# Nanobody substitutions against a DUF4160 protein

How can a binder cover exposed hydrophobic side chains while satisfying the polar groups among them? This site on a DUF4160 domain-containing protein from Burkholderiaceae poses that problem, mixing aromatic, aliphatic and charged residues across strands, loops and a helical face.

Target sequence: MPTIIDRNGYRVLVRTADPRPAHVHVRGAGYEVVFLLNCPQGPLALREFKGNIPAARIRRLANEIETELAVMCAAWRKYHGRYY

Starting nanobody (VHH): EVQLVESGGGLVQPGGSLRLSCAASGFTISSEFMSWVRQAPGKGLEWIGEINMKGQPNYNPSLKSLVTISRDNSKNTLYLQMNSLRAEDTATYYCTAFNLKRIGDDDGYDYWGQGTTVTVSS

Computed backbone of the complex, before any changes:
């Protein structure tokens, strides 16, 4: 399970066996969030979450990750070939 | 059209309890993060807490022992139960909705009700 970003407090991962559409898993202490990337242009959308993560933190994670959208979309295409 | 309508405010004595309601229309409350926020006269906004799409609440730690947020999905209604009320709980109380499914989309997405006023006085 390739890690795309490893930040203080969370990791962003692409799962090579997951189906389309393009998405990433964000894993932090006590939570996991799945964002649809909406490649190539975004914006990120919340697909799923585990754990009792506050809305403000989900918004902050999405905003931080969106600055790296091109990296995320390239990583998805590397392992899956197509966004959709 | 999305609407949030708070009700249940009024005058209450110190030590009393009150339940506020927020009736939503134009969207399904279980598909959003729903929150309560209050504003005391002459003060800024204070976040009370929220309830996520799975029905799990998170509270302002300073208010946690005094409040309970719940919802009734069949009535599309959010609730705020407040107990042991004090004069400093006098405020206008608002419910809000967040949409996190298109986070970078139109930021006019957050919705607010008109508020309901609670006055705690002898």
């Amino acid at each position: 399970m390739p890690t795309i970003i490893d930040r203080n407090g969370y990791r962003v991962l692409v799962r090579t066996a997951d189906p389309r559409p393009a998405h990433v898993h964000v894993r932090g202490a006590g939570y996991e969030v799945v964002f649809l990337l909406n490649c190539p242009q975004g914006p990120l959308a919340l697909r799923e979450f585990k754990g009792n993560i506050p809305a403000a933190r989900i918004r902050r994670l999405a905003n931080e990750i969106e600055t790296e959208l091109a990296v995320m979309c390239a990583a998805w295409r590397k392992y899956h070939g197509r966004y959709y | 059209e999305v609407q949030l309508v708070e009700s249940g405010g009024g005058l209450v004595q110190p030590g009393g309890s009150l339940r506020l309601s927020c009736a939503a229309s134009g969207f399904t409350i279980s598909s959003e993060f729903m929150s309560w926020v209050r504003q005391a006269p002459g003060k800024g906004l204070e976040w009370i807490g929220e309830i996520n799409m799975k029905g799990q609440p998170n509270y302002n730690p300073s208010l946690k022992s005094l409040v309970t947020i719940s919802r009734d999905n069949s009535k599309n209604t959010l609730y705020l139960q407040m107990n042991s009320l004090r004069a400093e709980d006098t405020a206008t109380y608002y419910c809000t909705a967040f949409n996190l499914k298109r986070i970078g989309d139109d930021d006019g997405y957050d919705y607010w009700g008109q508020g309901t006023t609670v006055t705690v006085s002898s």

All structures and outcomes here are computed, not measured. Numbering runs sequentially along each chain rather than by an antibody scheme, and residues belong to the binder unless introduced as the target's. Each round modifies the template, the best design so far.

## Round 1: Glu32Tyr and Arg102Pro

Problem: Neither Glu32 in CDR1 nor Arg102 in CDR3 contacts the target steadily. Determine whether Glu32Tyr with Arg102Pro retains, exceeds or falls short of the template's predicted binding.

Solution: It exceeds it and becomes the template. Neither new residue makes steady contact, but Glu50, Phe98 and Leu100 gain packing against target Ala55, Ile58 and Phe35, respectively. The effect seems indirect, perhaps through loop shape.

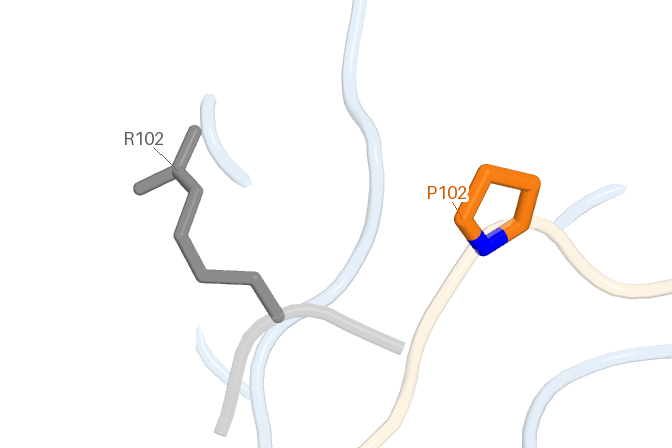
Arg102Pro, with the old side chain gray and the new orange; target residues, otherwise blue, are too distant to appear. Throughout, dashed lines are the polar contacts of just the one model drawn; only those that persist from model to model count as bonds in the text.

## Round 2: Leu100Phe and Gly104Ala

Problem: In CDR3, Leu100 nestles against target Phe35, Ala45, Leu46 and Ala62, while Gly104 has no steady partner. Would Leu100Phe with Gly104Ala hurt the modelled grip?

Solution: Yes, predicted binding weakens. Phe100 meets target Leu46 and Arg59, Ala104 stays unengaged, and Phe98 loses target Ile58. The ring may fit leucine's niche poorly.

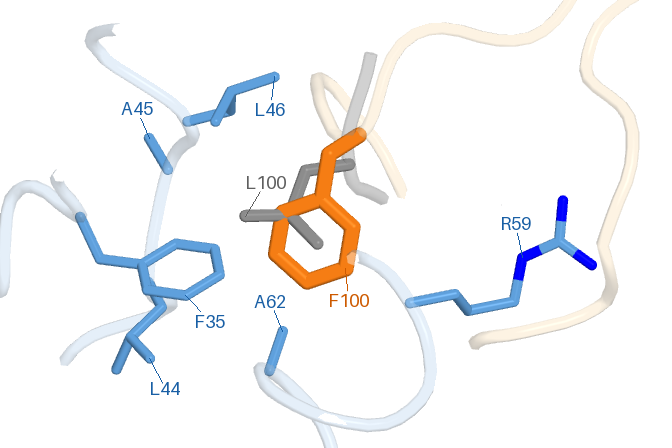
Leu100Phe beside target Phe35, Leu46, Arg59 and Ala62.

## Round 3: Leu100Asp and Asp106Asn

Problem: Leu100 occupies that same niche, and Asp106 in CDR3 grazes target Arg59. Does predicted binding get worse or better with Leu100Asp and Asp106Asn?

Solution: Far worse, most likely. No reliable pose emerges, plausibly because burying a carboxylate among nonpolar groups is costly.

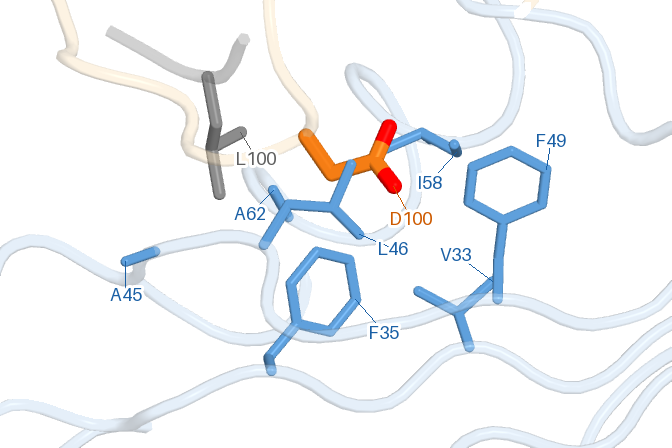
Leu100Asp among target Phe35, Ala45, Leu46 and Ala62.

## Round 4: Leu100Phe and Ile103Pro

Problem: Leu100 covers the patch around target Leu46, while Ile103 in CDR3 lacks steady contact. Determine whether Leu100Phe with Ile103Pro retains, exceeds or falls short of the template's predicted binding.

Solution: It falls far short, and its placement is uncertain. Proline may distort a loop already accommodating a bulkier ring.

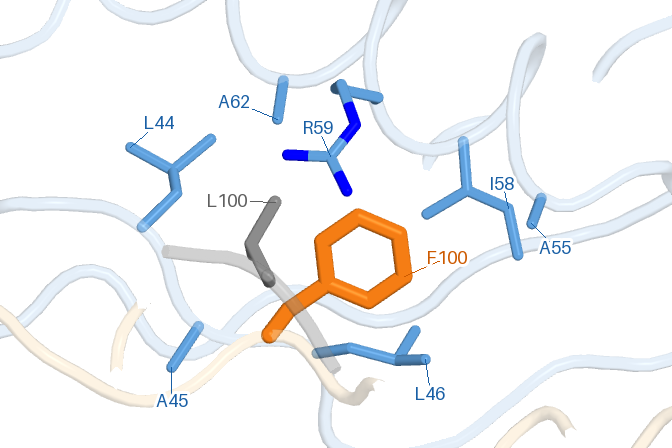
Leu100Phe near target Leu46, Ile58 and Arg59.

## Round 5: Pro57Thr and Gly108Thr

Problem: Pro57 in CDR2 brushes target Asn52, and the Gly108 backbone in CDR3 hydrogen-bonds to target Arg59. Would Pro57Thr with Gly108Thr hurt the modelled grip?

Solution: No, predicted binding improves, and both substitutions carry forward. The Thr57 backbone hydrogen-bonds to target Asn52, though Thr108 has no steady contact and Phe98 loses target Ile58. The new bond may outweigh those losses.

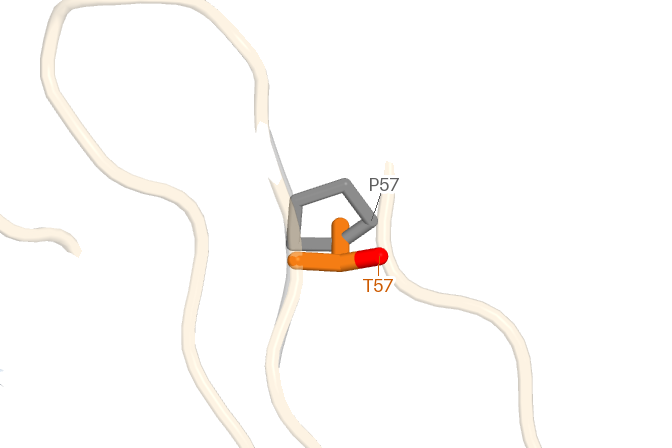
Pro57Thr, with no target residue near enough to draw.

## Round 6: Thr57Ala

Problem: Thr57 bonds to target Asn52 through its backbone. Does predicted binding get worse or better with Thr57Ala?

Solution: Much worse, most likely. Ala57 only skims target Asn52, as proline did. Threonine's branched side chain may hold the backbone in a bonding geometry that neither alternative favors.

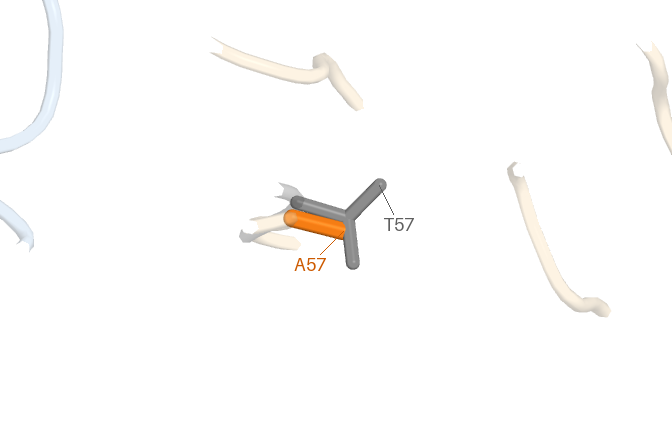
Thr57Ala, with no target residue within drawing range.

## Round 7: Asn58Leu and Phe98Asp

Problem: Asn58 in CDR2 hydrogen-bonds to target Asn52, and Phe98 in CDR3 rests against target Ala55 and Arg59. Determine whether Asn58Leu with Phe98Asp retains, exceeds or falls short of the template's predicted binding.

Solution: It falls far short, without a dependable pose. Leucine's side chain cannot hydrogen-bond, and aspartate may be costly to bury; either could be responsible.

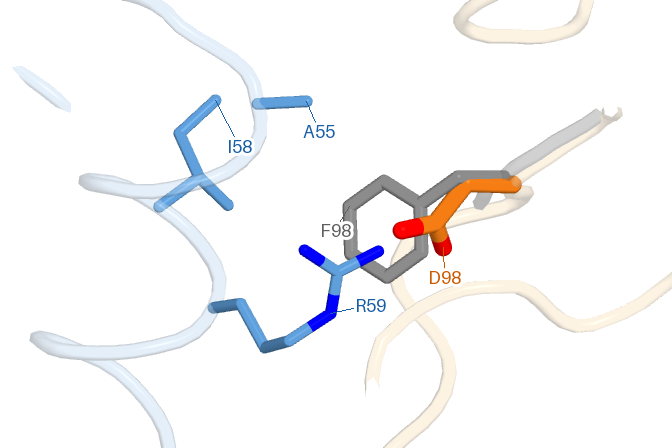
Phe98Asp beside target Ala55, Ile58 and Arg59.

## Round 8: Phe33Leu and Met53Phe

Problem: Phe33 in CDR1 lies against target Phe49, Ala55 and Ile58, and Met53 in CDR2 also meets target Phe49. Would Phe33Leu with Met53Phe hurt the modelled grip?

Solution: Yes, predicted binding weakens sharply, leaving no clear pose. Removing one ring and replacing flexible methionine with another probably spoils the fit around target Phe49.

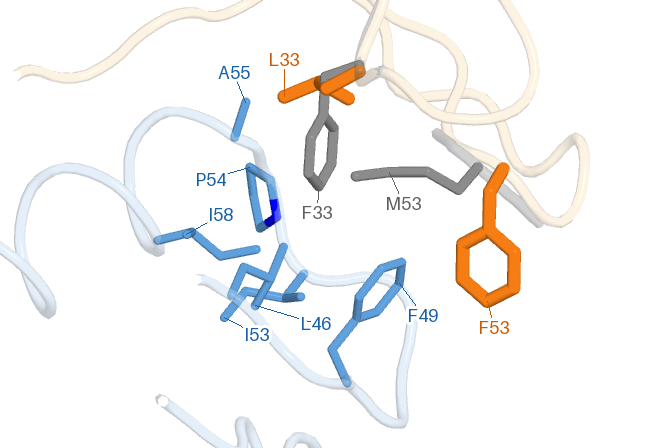
Phe33Leu and Met53Phe around target Phe49, Ala55 and Ile58.

## Round 9: Glu50Ala

Problem: Glu50 in CDR2 hydrogen-bonds to the backbone of target Ala55. Does predicted binding get worse or better with Glu50Ala?

Solution: Far worse, most likely, with no trustworthy complex. Glutamate probably caps an exposed backbone NH at the start of the target's helix, which alanine cannot do.

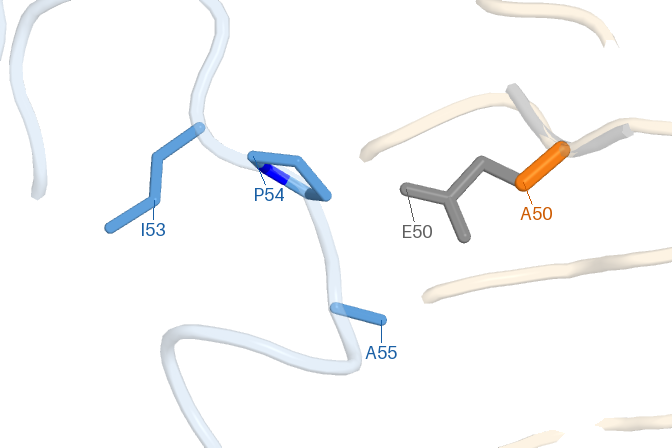
Glu50Ala near target Ile53, Pro54 and Ala55.

## Round 10: Phe33Trp

Problem: Phe33 spans target Phe49, Ala55 and Ile58. Determine whether Phe33Trp retains, exceeds or falls short of the template's predicted binding.

Solution: It falls far short and cannot be placed reliably. Tryptophan is also aromatic, but its double ring is probably too large for this space.

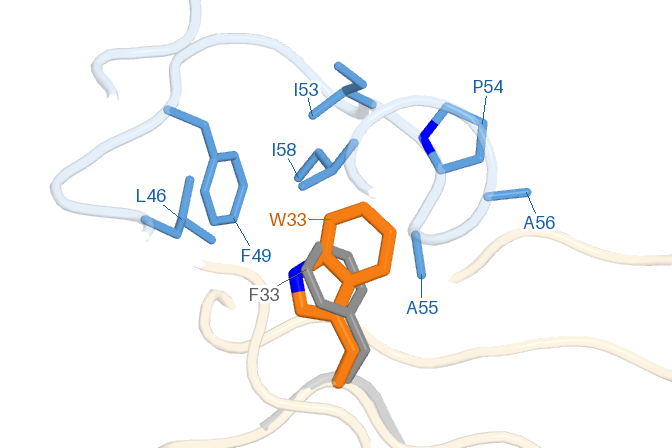
Phe33Trp among target Phe49, Ala55 and Ile58.

## Round 11: Phe33Leu and Thr108Trp

Problem: Phe33 covers the patch around target Phe49, while Thr108 has no steady partner. Would Phe33Leu with Thr108Trp hurt the modelled grip?

Solution: Yes, predicted binding drops steeply, and the pose is unresolved. Phe33Leu is shared with round 8, suggesting that leucine cannot replace the flat ring, although neither round isolates it.

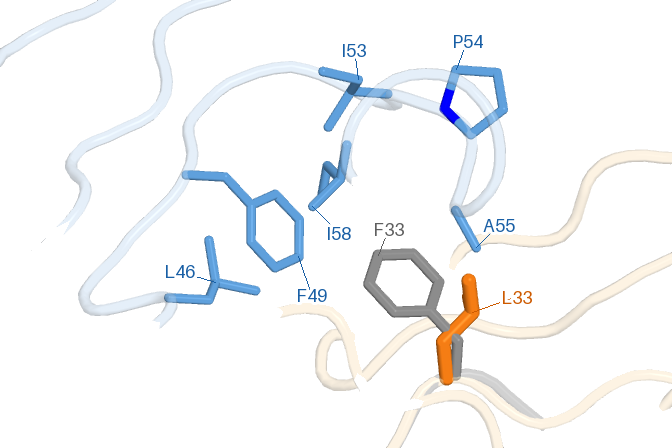
Phe33Leu beside target Phe49, Ala55 and Ile58.

## Round 12: Phe98Ala

Problem: Phe98 leans on target Ala55 and Arg59. Does predicted binding get worse or better with Phe98Ala?

Solution: Better, most likely, and Ala98 joins the template. It merely grazes target Arg59, but its loop shifts. Leu100 gives up target Phe35, Ala45 and Ala62 and forms a backbone-to-backbone hydrogen bond with target Leu46. Ile103 forms another with target Leu44 and reaches target Phe35. Removing the ring apparently lets CDR3 settle along the target's strand edge.

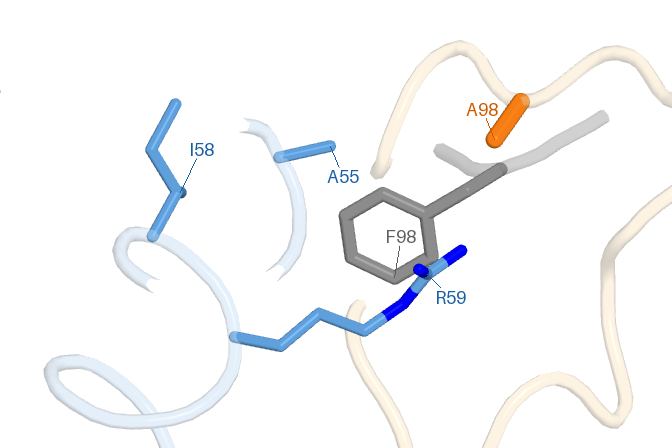
Phe98Ala near target Ala55, Ile58 and Arg59.

## Round 13: Lys101Arg and Ile103Pro

Problem: Lys101 in CDR3 rests on target Leu46. Ile103 bonds to target Leu44 and packs broadly, including against target Phe35, Leu46 and Ala62. Determine whether Lys101Arg with Ile103Pro retains, exceeds or falls short of the template's predicted binding.

Solution: It falls short. Arg101 only brushes target Ala45, Leu46 and Arg47, Pro103 disengages, and binder Asn52 loses its hydrogen bond to target Asn52. Proline's missing backbone NH plausibly contributes.

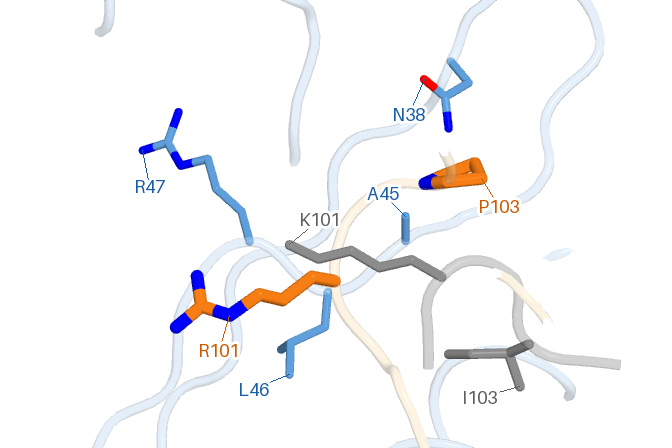
Ile103Pro and Lys101Arg with target Ala45, Leu46 and Arg47.

## Round 14: Ala98Lys and Gly104Ala

Problem: Ala98 and Gly104 lightly touch target Arg59 and Asn63, respectively. Would Ala98Lys with Gly104Ala hurt the modelled grip?

Solution: Yes, predicted binding weakens greatly, with no convincing pose. Lysine restores bulk and may repel target Arg59, while losing glycine could restrict the loop.

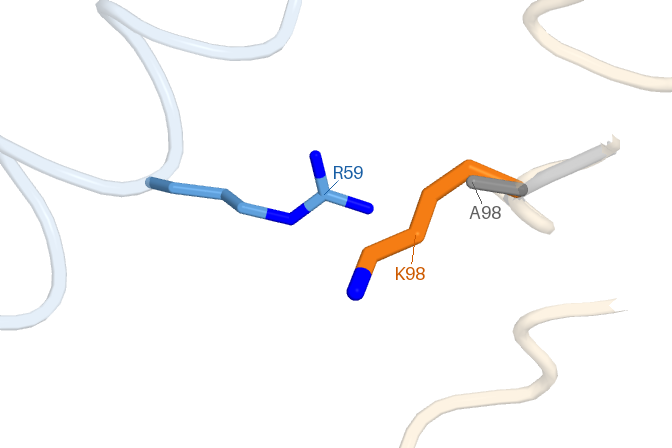
Ala98Lys beside target Arg59.

## Round 15: Leu100Phe and Ile103Pro

Problem: Leu100 now packs against target Leu46, Ala55, Ile58 and Arg59, and both it and Ile103 bond to the target's backbone. Does predicted binding get worse or better with Leu100Phe and Ile103Pro on this template?

Solution: Worse, most likely. Phe100 keeps those packing partners, but Pro103 meets only target Pro43, and both backbone bonds disappear. Lost backbone pairing and isoleucine packing probably explain the decline.

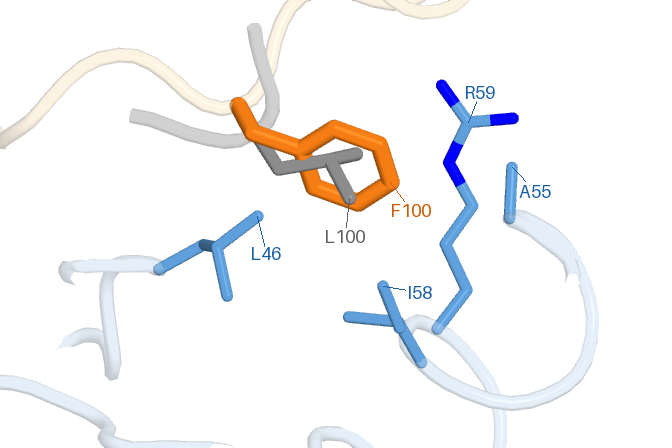
Leu100Phe among target Leu46, Ala55, Ile58 and Arg59.

## Round 16: Phe33Val and Lys101Phe

Problem: Phe33 contacts target Phe49, Ala55 and Ile58; Lys101 contacts target Leu46. Determine whether Phe33Val with Lys101Phe retains, exceeds or falls short of the template's predicted binding.

Solution: It falls far short, with no settled placement. Valine may be too short to fill the ring's space, though Phe101 could also contribute.

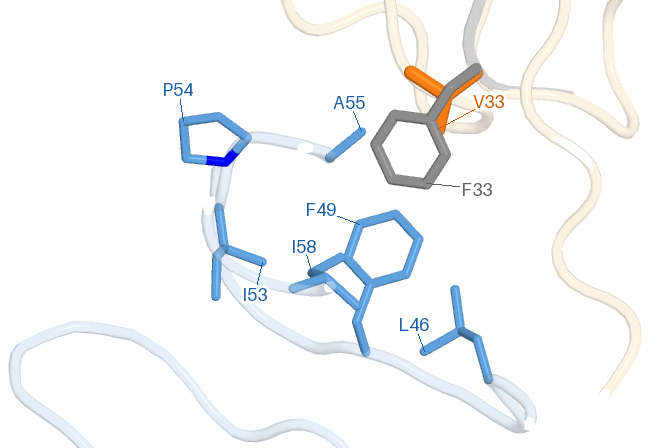
Phe33Val near target Phe49, Ala55 and Ile58.

## Round 17: Lys54Asn

Problem: Lys54 in CDR2 lies along target Phe49 and hydrogen-bonds to its backbone. Would Lys54Asn hurt the modelled grip?

Solution: Yes, predicted binding weakens. Asn54 scarcely reaches target Phe49. Lysine's length probably lets its carbon chain pack while its amine bonds.

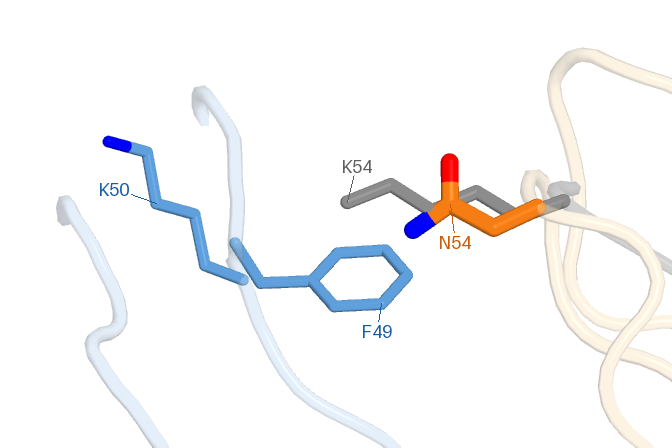
Lys54Asn beside target Phe49 and Lys50.

## Round 18: Asn52Asp and Gln56Asn

Problem: In CDR2, binder Asn52 touches target Phe49 and hydrogen-bonds to target Asn52, against which Gln56 rests. Does predicted binding get worse or better with Asn52Asp and Gln56Asn?

Solution: Far worse, most likely, and no reliable pose results. Aspartate trades a hydrogen-bond donor for a charge, and asparagine shortens glutamine's reach; either may disrupt this polar network.

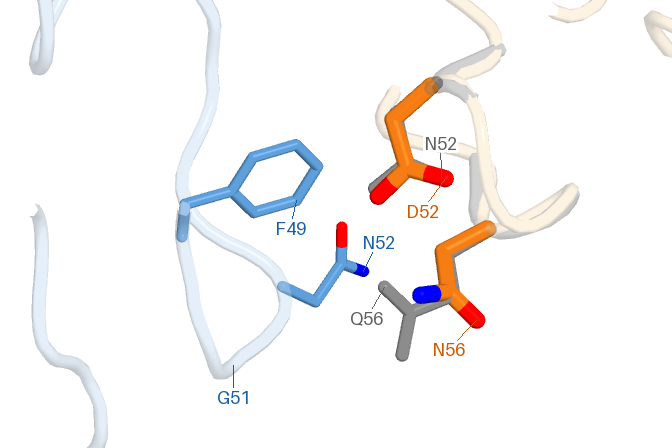
Asn52Asp and Gln56Asn near target Phe49, Gly51 and Asn52.

## Round 19: Leu100Met and Asp110Tyr

Problem: Leu100 pairs with target Leu46 and packs against the helix, while Asp110 in CDR3 forms a salt bridge with target Arg59. Determine whether Leu100Met with Asp110Tyr retains, exceeds or falls short of the template's predicted binding.

Solution: It falls far short, leaving the pose uncertain. Losing the charge pair is a plausible cause, but methionine's effect cannot be separated.

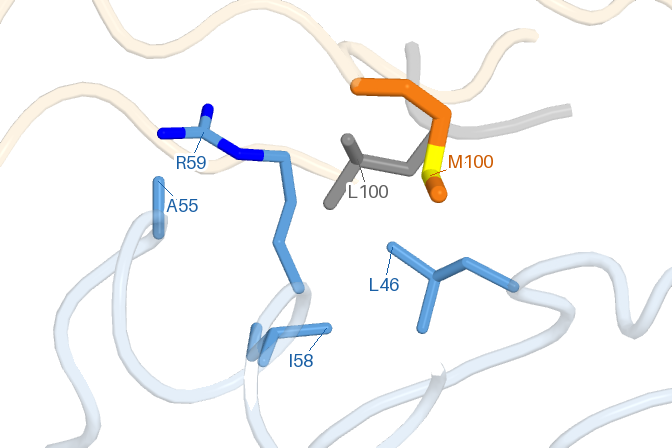
Leu100Met among target Leu46, Ala55, Ile58 and Arg59.

## What this target wants

The best design comes from round 12 and carries Glu32Tyr, Pro57Thr, Phe98Ala, Arg102Pro and Gly108Thr. Its predicted binding far exceeds that of the start, with moderate confidence in the modelled interface.

Final sequence: EVQLVESGGGLVQPGGSLRLSCAASGFTISSYFMSWVRQAPGKGLEWIGEINMKGQTNYNPSLKSLVTISRDNSKNTLYLQMNSLRAEDTATYYCTAANLKPIGDDDTYDYWGQGTTVTVSS

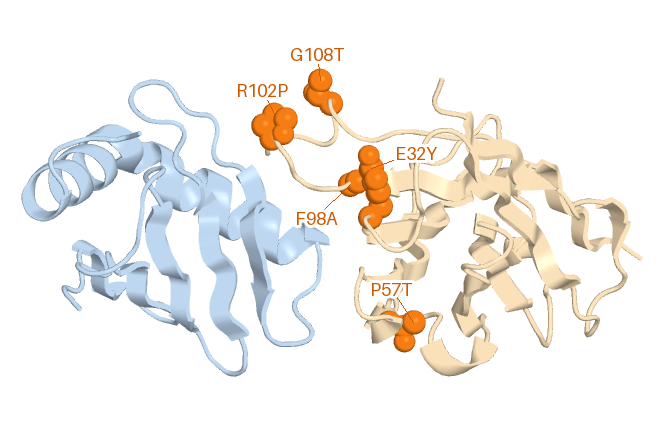
The final complex, with the target pale blue, the binder pale orange and side chains that differ from the start as orange spheres.

Around target Phe49, the predictions favor phenylalanine at binder position 33 and a long lysine at 54, alongside Met53. They favor Glu50 as an acceptor for the backbone of target Ala55, and a polar cluster of binder Asn52, Gln56, Thr57 and Asn58 around target Asn52.

In CDR3, they favor a small alanine at 98, with aliphatic Leu100 and Ile103 covering the hydrophobic patch and pairing with the target's backbone. Acidic Asp110 complements target Arg59.

Single substitutions argue against tryptophan at 33, a bulky ring at 98 and shorter side chains at 50, 54 or 57. Paired substitutions argue, less directly, against aliphatic residues at 33, charge at 52, 98 or 100, a ring at 100, proline at 103 and removing the acid at 110.